Minibinder design against a Pantoea ananas tail fiber assembly protein

The binder covered two neighboring surfaces of the Pantoea ananas tail fiber assembly protein: a long helix with exposed phenylalanines among charged side chains, and a largely nonpolar patch formed by a strand and a loop. All structures and outcomes were computed rather than measured, with each effect judged by comparing predicted interfaces.

Target sequence: MTKFITVGVNGEITGMYLDDPGGGVELSNEDWNSVGPGYTYFDGKLTPPPEPTDEEIKAQHEAEVKFFNEIEKESRLSFATKKIVVWQTKLLIGRKLTDSESLSLNNWMDYIDALHSIDADTSDKLSWPVAPD

Starting binder, 66 residues: SRRLGVSPEELREAFAEARERKPPRRNVILAVVERLGGRVSPEEFPESLRPYVRFSLEQVRARRQQ

A model of the two together, with the target as the first chain:
């Protein structure tokens, strides 16, 4: 399979293709798998962007941790909501829960309350409550 | 704006799997975008990751052909 890029006047990569687009440059499989944001192409050579500064690395790490904290919280809340939906429905339509079901619902609600108390808008590493069985 | 086409669980799982391989950042993002079938947009990610998402979407689209 052949791999091509198109290149702008300043060496920037303007497109990537698996067929000859006309006016493109063929890349080896190795170059195709290495190329990424900020690479430039001149005279048959791909040049990577400058190494990020320590400040840039730190900012990227902080943004990633914050993003993961938000995903973790959202994922745990979504899962907990699915776990209680049958019990919510029973109560809504006037049915009673068994003692075991009521205990489980309370445990999941405590878990949900714990999740809501966590501010995931942070670059700090967070400890997550343990989900009920 | 919100993530289209994927759930928080799908996104968490994609990142967990990709990060387990201990790759450079570009490879982590590419693996995530590939696993999710390109059903993400750069705007749903932190600014530091958006160039990687955008570039990964180009690679995934190129692979799928038009």
């Amino acid at each position: 399979m052949t791999k091509f890029i198109t290149v702008g006047v300043n060496g920037e990569i303007t497109g990537m293709y698996l067929d000859d687009p006309g006016g493109g440059v063929e890349l080896s499989n190795e170059d195709w798998n290495s190329v990424g944001p900020g690479y430039t192409y001149f005279d048959g050579k791909l040049t990577p962007p400058p190494e990020p500064t320590d400040e840039e690395i730190k900012a990227q790490h902080e943004a990633e941790v914050k993003f993961f904290n938000e995903i973790e919280k959202e994922s745990r809340l979504s899962f907990a909501t699915k776990k209680i939906v049958v019990w919510q429905t029973k109560l809504l339509i006037g049915r009673k829960l068994t003692d075991s079901e009521s205990l489980s619902l309370n445990n999941w609600m405590d878990y949900i309350d714990a999740l809501h108390s966590i501010d995931a808008d942070t670059s700090d590493k967070l400890s997550w409550p343990v989900a009920p069985d | 704006s919100r993530r289209l086409g994927v759930s928080p669980e799908e996104l968490r799982e994609a990142f967990a799997e990709a990060r387990e391989r201990k790759p450079p950042r570009r490879n982590v993002i590419l693996a995530v975008v590939e696993r999710l079938g390109g059903r993400v947009s750069p705007e749903e990610f932190p600014e530091s990751l958006r160039p990687y998402v955008r570039f990964s979407l180009e690679q995934v689209r190129a692979r799928r052909q038009q």

The binder's first helix lay along the target helix from F67 to K82, and its second reached target Q60 and E64. Its third ran from there across the target's V35–P37 loop to the strand carrying M16. Each variant was made from the parent sequence, meaning the best design up to that point. Substitutions always refer to the binder.

1. With R26→L, F55→V and A62→Y, the design was predicted to bind far worse. Binder F55 had rested on target M16 and the V35–P37 loop, A62 had met target Y17 and W32, and R26 had grazed target S34. Valine may have been too small to cover the loop, but no reliable complex emerged to separate the effects.

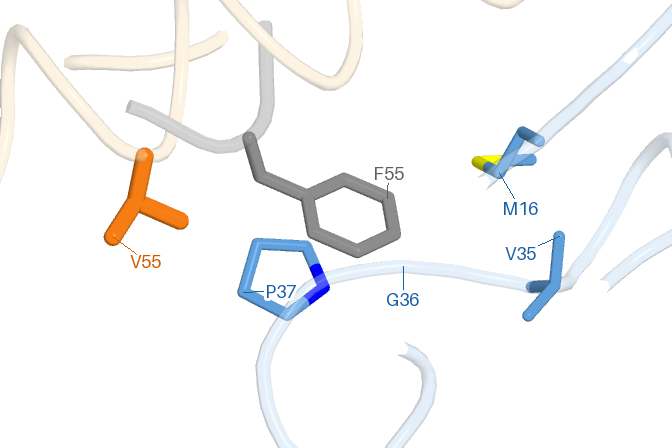
F55→V, with the old side chain in gray, the new one in orange, and target M16, V35, G36 and P37 in blue. These views use one predicted model apiece and draw its polar contacts as dashes; a bond that most other predictions lack is treated as absent in the text.

2. R25→S, N27→A and E43→S gave what was expected to be a much weaker binder, and its placement was uncertain. Only R25 had made steady contacts, a hydrogen bond to target Q60 and a salt bridge to target E64. Serine probably could not reach either.

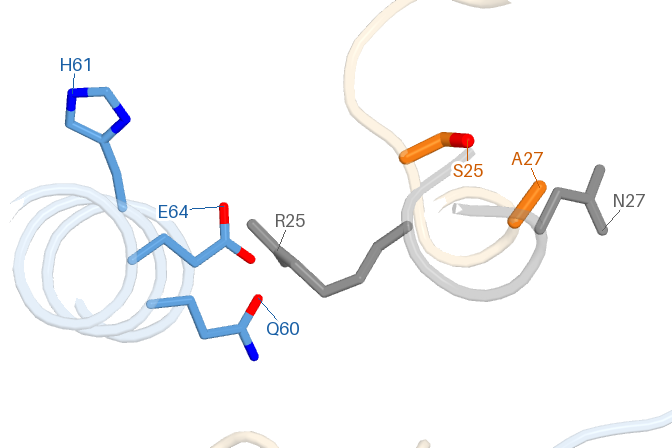
R25→S and N27→A near target Q60 and E64, with the variant overlaid on the earlier pose.

3. The pair F55→Y and Q59→E was predicted to bind far worse. Both original residues had touched target M16. A hydroxyl and a negative charge may have suited this nonpolar patch poorly, although the variant could not be placed with confidence.

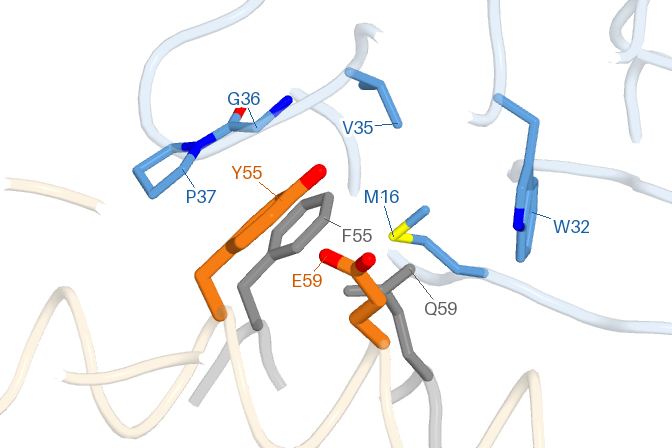
F55→Y and Q59→E beside target M16, W32 and V35–P37.

4. A variant carrying L49→E, E58→I and A62→I was expected to be a weaker binder. The isoleucines found nonpolar contacts around target M16, but binder Q59 lost its contact there, and position 49 no longer touched target E64. Repulsion between the two glutamates may have outweighed the new packing.

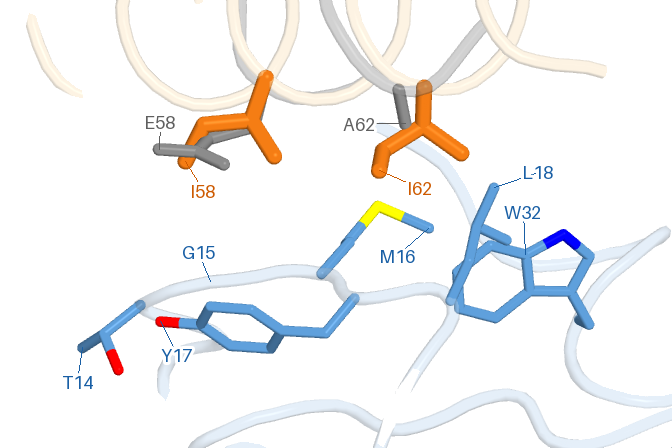
A62→I and E58→I near target G15, M16, L18 and W32, with the old binder overlaid on the new pose.

5. Predicted binding was worse after F55→S, E58→V and R63→A. Binder V58 settled on target G15 and M16, and R63 had had little contact to lose. Serine kept only target P37 from the broad footprint of F55, which seemed the likeliest cost.

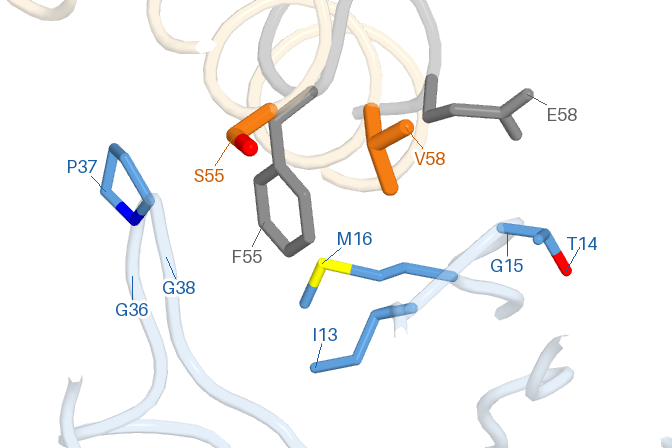
F55→S and E58→V beside target G15, M16 and P37.

6. Combining R19→F, P46→G and L49→A made predicted binding much worse, leaving no dependable pose. The original residues had lain against the target helix at A63, E64, F67 and F68. Glycine and alanine offered less surface for packing, and glycine may also have loosened the binder's loop.

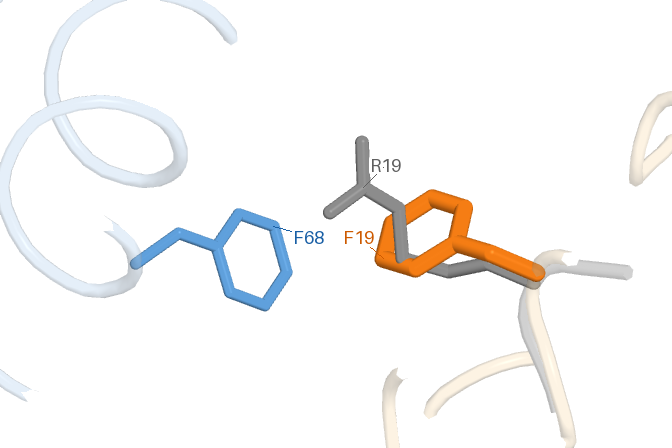
R19→F next to target F68, with the variant overlaid on the earlier pose.

7. With R25→L and E58→L, the design was predicted to bind better and became the parent sequence. Where binder E58 had only brushed target M16, leucine lay along the target from I13 to M16, plausibly a better match for that uncharged surface. Binder L25 touched target Q60 and E64 without arginine's polar bonds, while binder Y52 gained a hydrogen bond to Q60 and binder R19 a salt bridge to E64. Either substitution could have contributed.

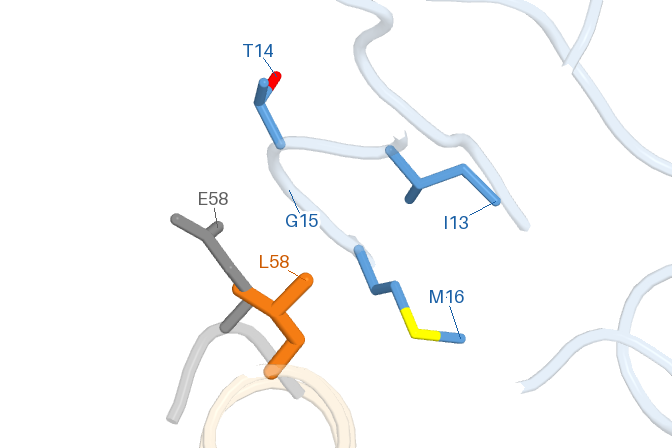
E58→L against target I13, T14, G15 and M16.

8. A16→R together with R26→E was expected to yield a weaker binder. Position 16 lost its contact with target F68. Position 26 stayed against target P37 but gave up a hydrogen bond to the target's V35 backbone, presumably because glutamate could not replace arginine as a donor.

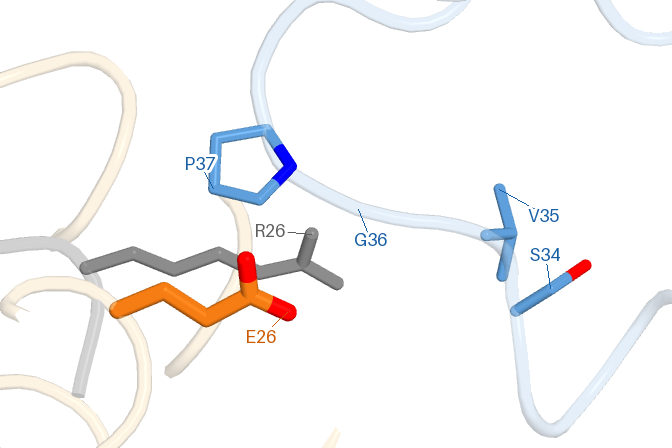
R26→E beside target S34, V35, G36 and P37.

9. The E9→S and R19→M variant was predicted to bind worse. Binder E9 had formed hydrogen bonds to target S78 and the F79 backbone, plus a salt bridge to K82, whereas serine scarcely reached target S75. Methionine at 19 removed the salt bridge to target E64, so lost polar pairing was a plausible cause at both sites.

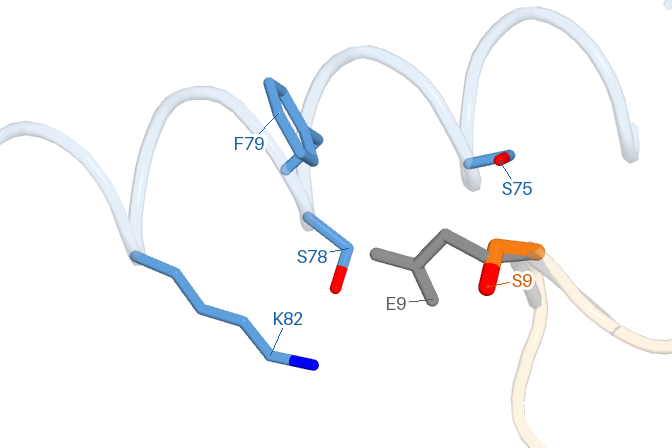
E9→S near target S75, S78, F79 and K82.

10. A16→R, P24→D and L25→R produced what was expected to be a stronger binder, and all three were carried into the parent sequence. The restored R25 regained its salt bridge to target E64 as binder R19 lost its own, while R16 and D24 made no steady contact. Aspartate might have stabilized the start of the binder's second helix, but the contacts did not clearly explain the gain.

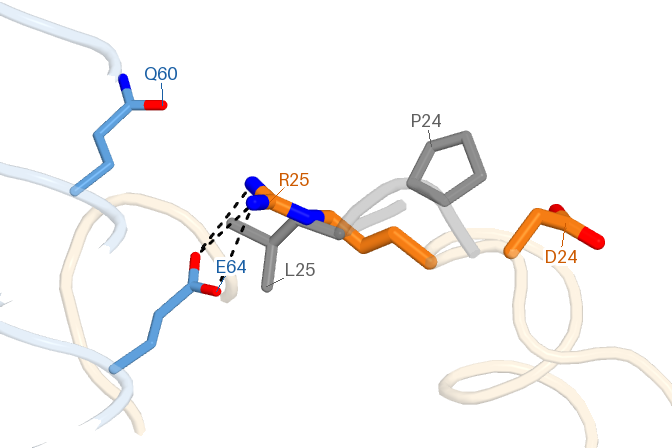
L25→R and P24→D near target Q60 and E64.

11. After R12→T, F45→V and P46→F, the design was predicted to bind far worse. Binder R12 had paired with target E72, and the two loop residues had both leaned on target F67. Losing the salt bridge or reshaping the loop could each have mattered, and no trustworthy pose was available to tell them apart.

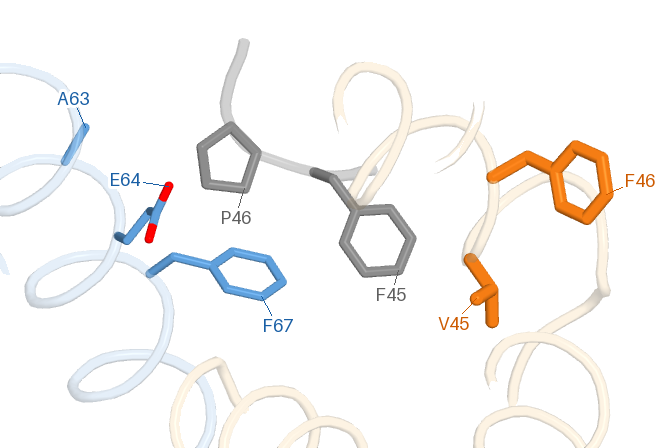
P46→F and F45→V near target A63, E64 and F67, with the variant overlaid on the earlier pose.

12. A much weaker binder was expected from Y52→E, F55→V and A62→S. Both aromatic rings had covered target P37, and A62 had touched target M16. Aromatic faces generally pack well on proline, so their removal may explain why the variant found no clear placement.

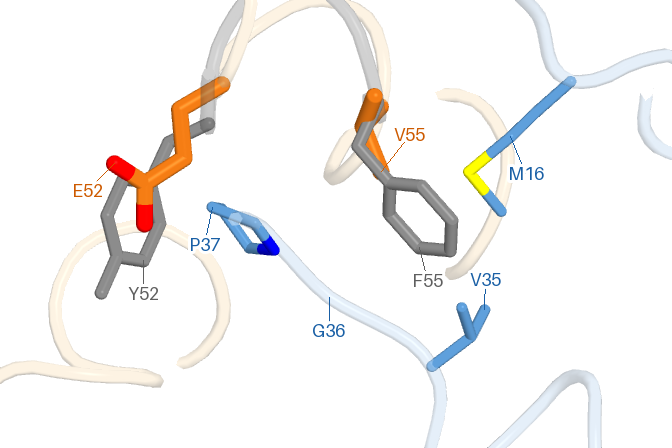
F55→V and Y52→E beside target M16 and V35–P37.

13. The combination of P8→Q, R26→S and L58→W was predicted to bind much worse. Binder Q8 and W58 met the same target residues as their predecessors, so the larger ring reached nothing new. Binder S26 lost the bond to the target's V35 backbone and most of its contact with P37, and binder E9 lost its bond to target S78. These losses may account for part of the drop.

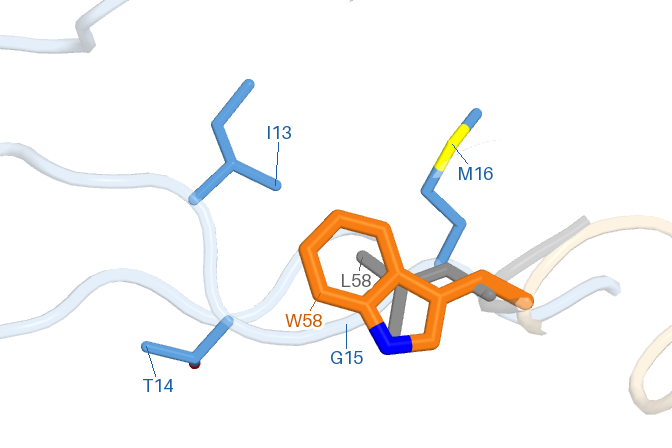
L58→W against target I13, T14, G15 and M16.

14. F55→R with L58→R was expected to make a far weaker binder, for which no convincing complex was found. The parent residues had covered the target's I13–M16 stretch and V35–P37 loop. Burying two positive charges against that uncharged surface was probably costly.

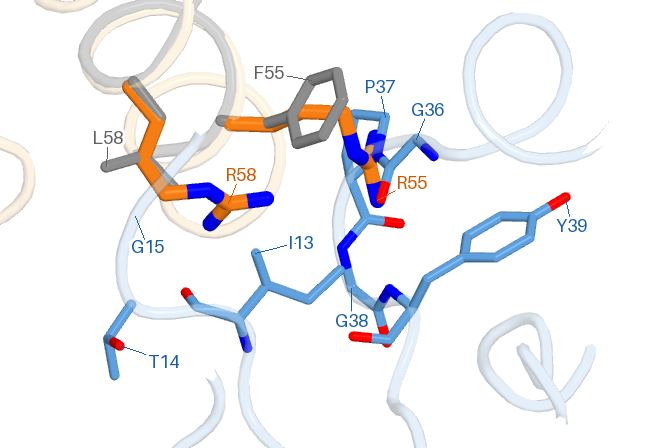
F55→R and L58→R near target I13–G15 and G36–Y39, with the variant overlaid on the earlier pose.

15. With S48→N and P51→D, predicted binding was worse. Asparagine preserved serine's contact with target Q60 and its hydrogen bond to target E64. Aspartate only skimmed target P37, where proline had packed, making position 51 the likelier cause.

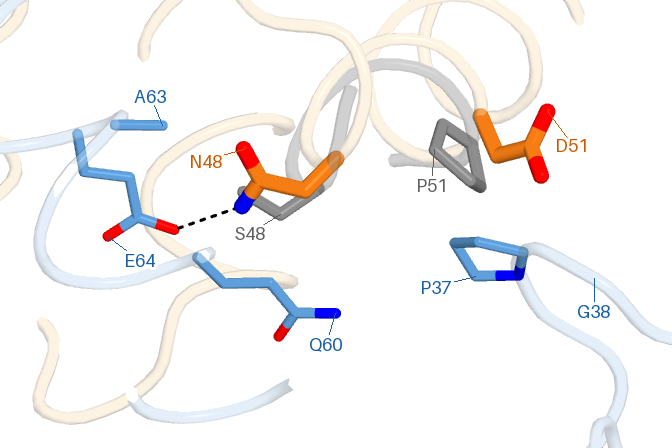
S48→N and P51→D near target P37, G38, Q60 and E64.

16. The variant with E9→T, L49→K and F55→I was predicted to bind far worse and could not be positioned reliably. It removed the partner of target K82, the leucine on target E64 and the ring over the target loop. Any attraction between the new lysine and E64 was apparently too little to compensate.

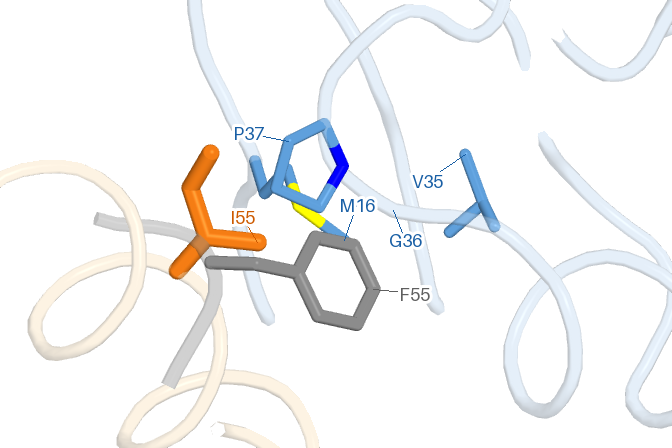
F55→I beside target M16, V35, G36 and P37.

17. F15→L, L58→N and A62→W were together expected to give a much weaker binder. Binder L15 still touched target F68, and W62 spread across target M16, Y17, L18 and W32. Binder N58, however, lost target I13 and T14, suggesting that the tryptophan's wider reach did not offset a polar residue at 58.

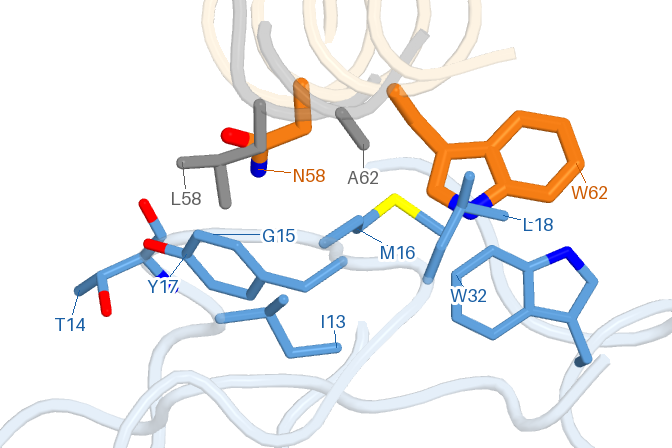
A62→W and L58→N against target I13–L18 and W32.

18. Reverting two positions, R16→A and L58→E, left a design predicted to bind worse. Position 16 had no steady contact in either form, while glutamate at 58 gave up all of leucine's packing on target I13–M16. This pointed to the leucine as the more important loss, without isolating it.

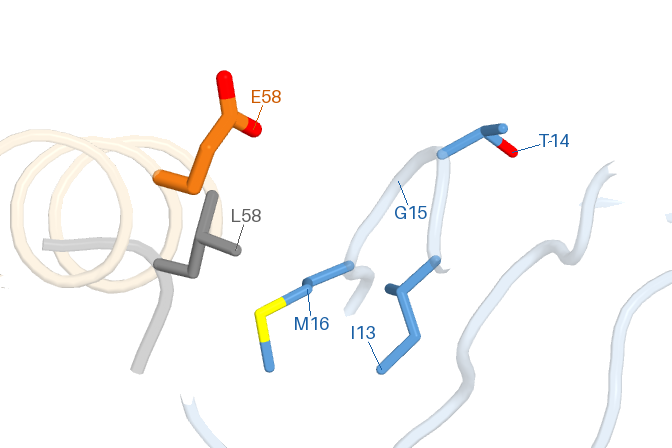
L58→E beside target I13, T14, G15 and M16.

19. R19→F paired with F55→V was predicted to bind far worse. Binder F19 reached target E64 and V65 as well as F68, but V55 retained only target P37. The binder shifted, and its R25 and R26 lost their bonds to target E64 and V35. Either the added bulk at 19 or the smaller side chain at 55 could have moved it.

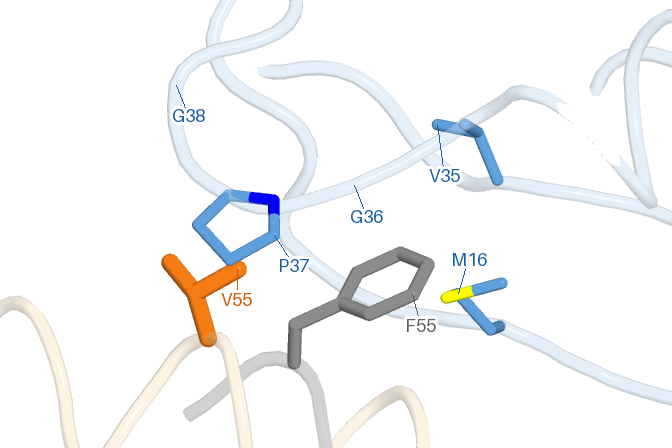
F55→V beside target M16 and V35–G38.

The best design was variant 10, which differed from the start by A16→R, P24→D and E58→L. Its interface was modelled with confidence, and it was predicted to bind far better than the starting binder.

Final sequence: SRRLGVSPEELREAFREARERKPDRRNVILAVVERLGGRVSPEEFPESLRPYVRFSLLQVRARRQQ

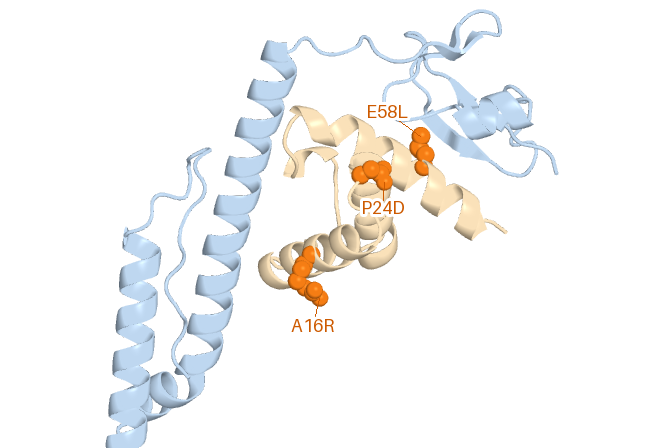
The final complex, with the target in pale blue, the binder in pale orange and the side chains changed from the start as orange spheres.

On the target's strand and loop, the predictions favored nonpolar side chains of matching size: phenylalanine at binder position 55 over target M16 and V35–P37, and leucine at 58 along target I13–M16. Binder P51 and Y52 added packing on target P37, and arginine at 26 bonded to the loop's backbone. Along the target helix, the favored design paired binder E9, R12 and R25 with target K82, E72 and E64, respectively. Binder F15, F45 and P46 covered the target's F67 and F68, and binder L49 lay against target E64.

The predictions disfavored variants that replaced binder F55, put a charged, polar or very bulky residue at 58, shortened the side chains at 9, 12, 25 or 26 to serine or threonine, or introduced charge at 49, 51 or 52. Because every variant carried several substitutions, these preferences remained inferences from combined changes.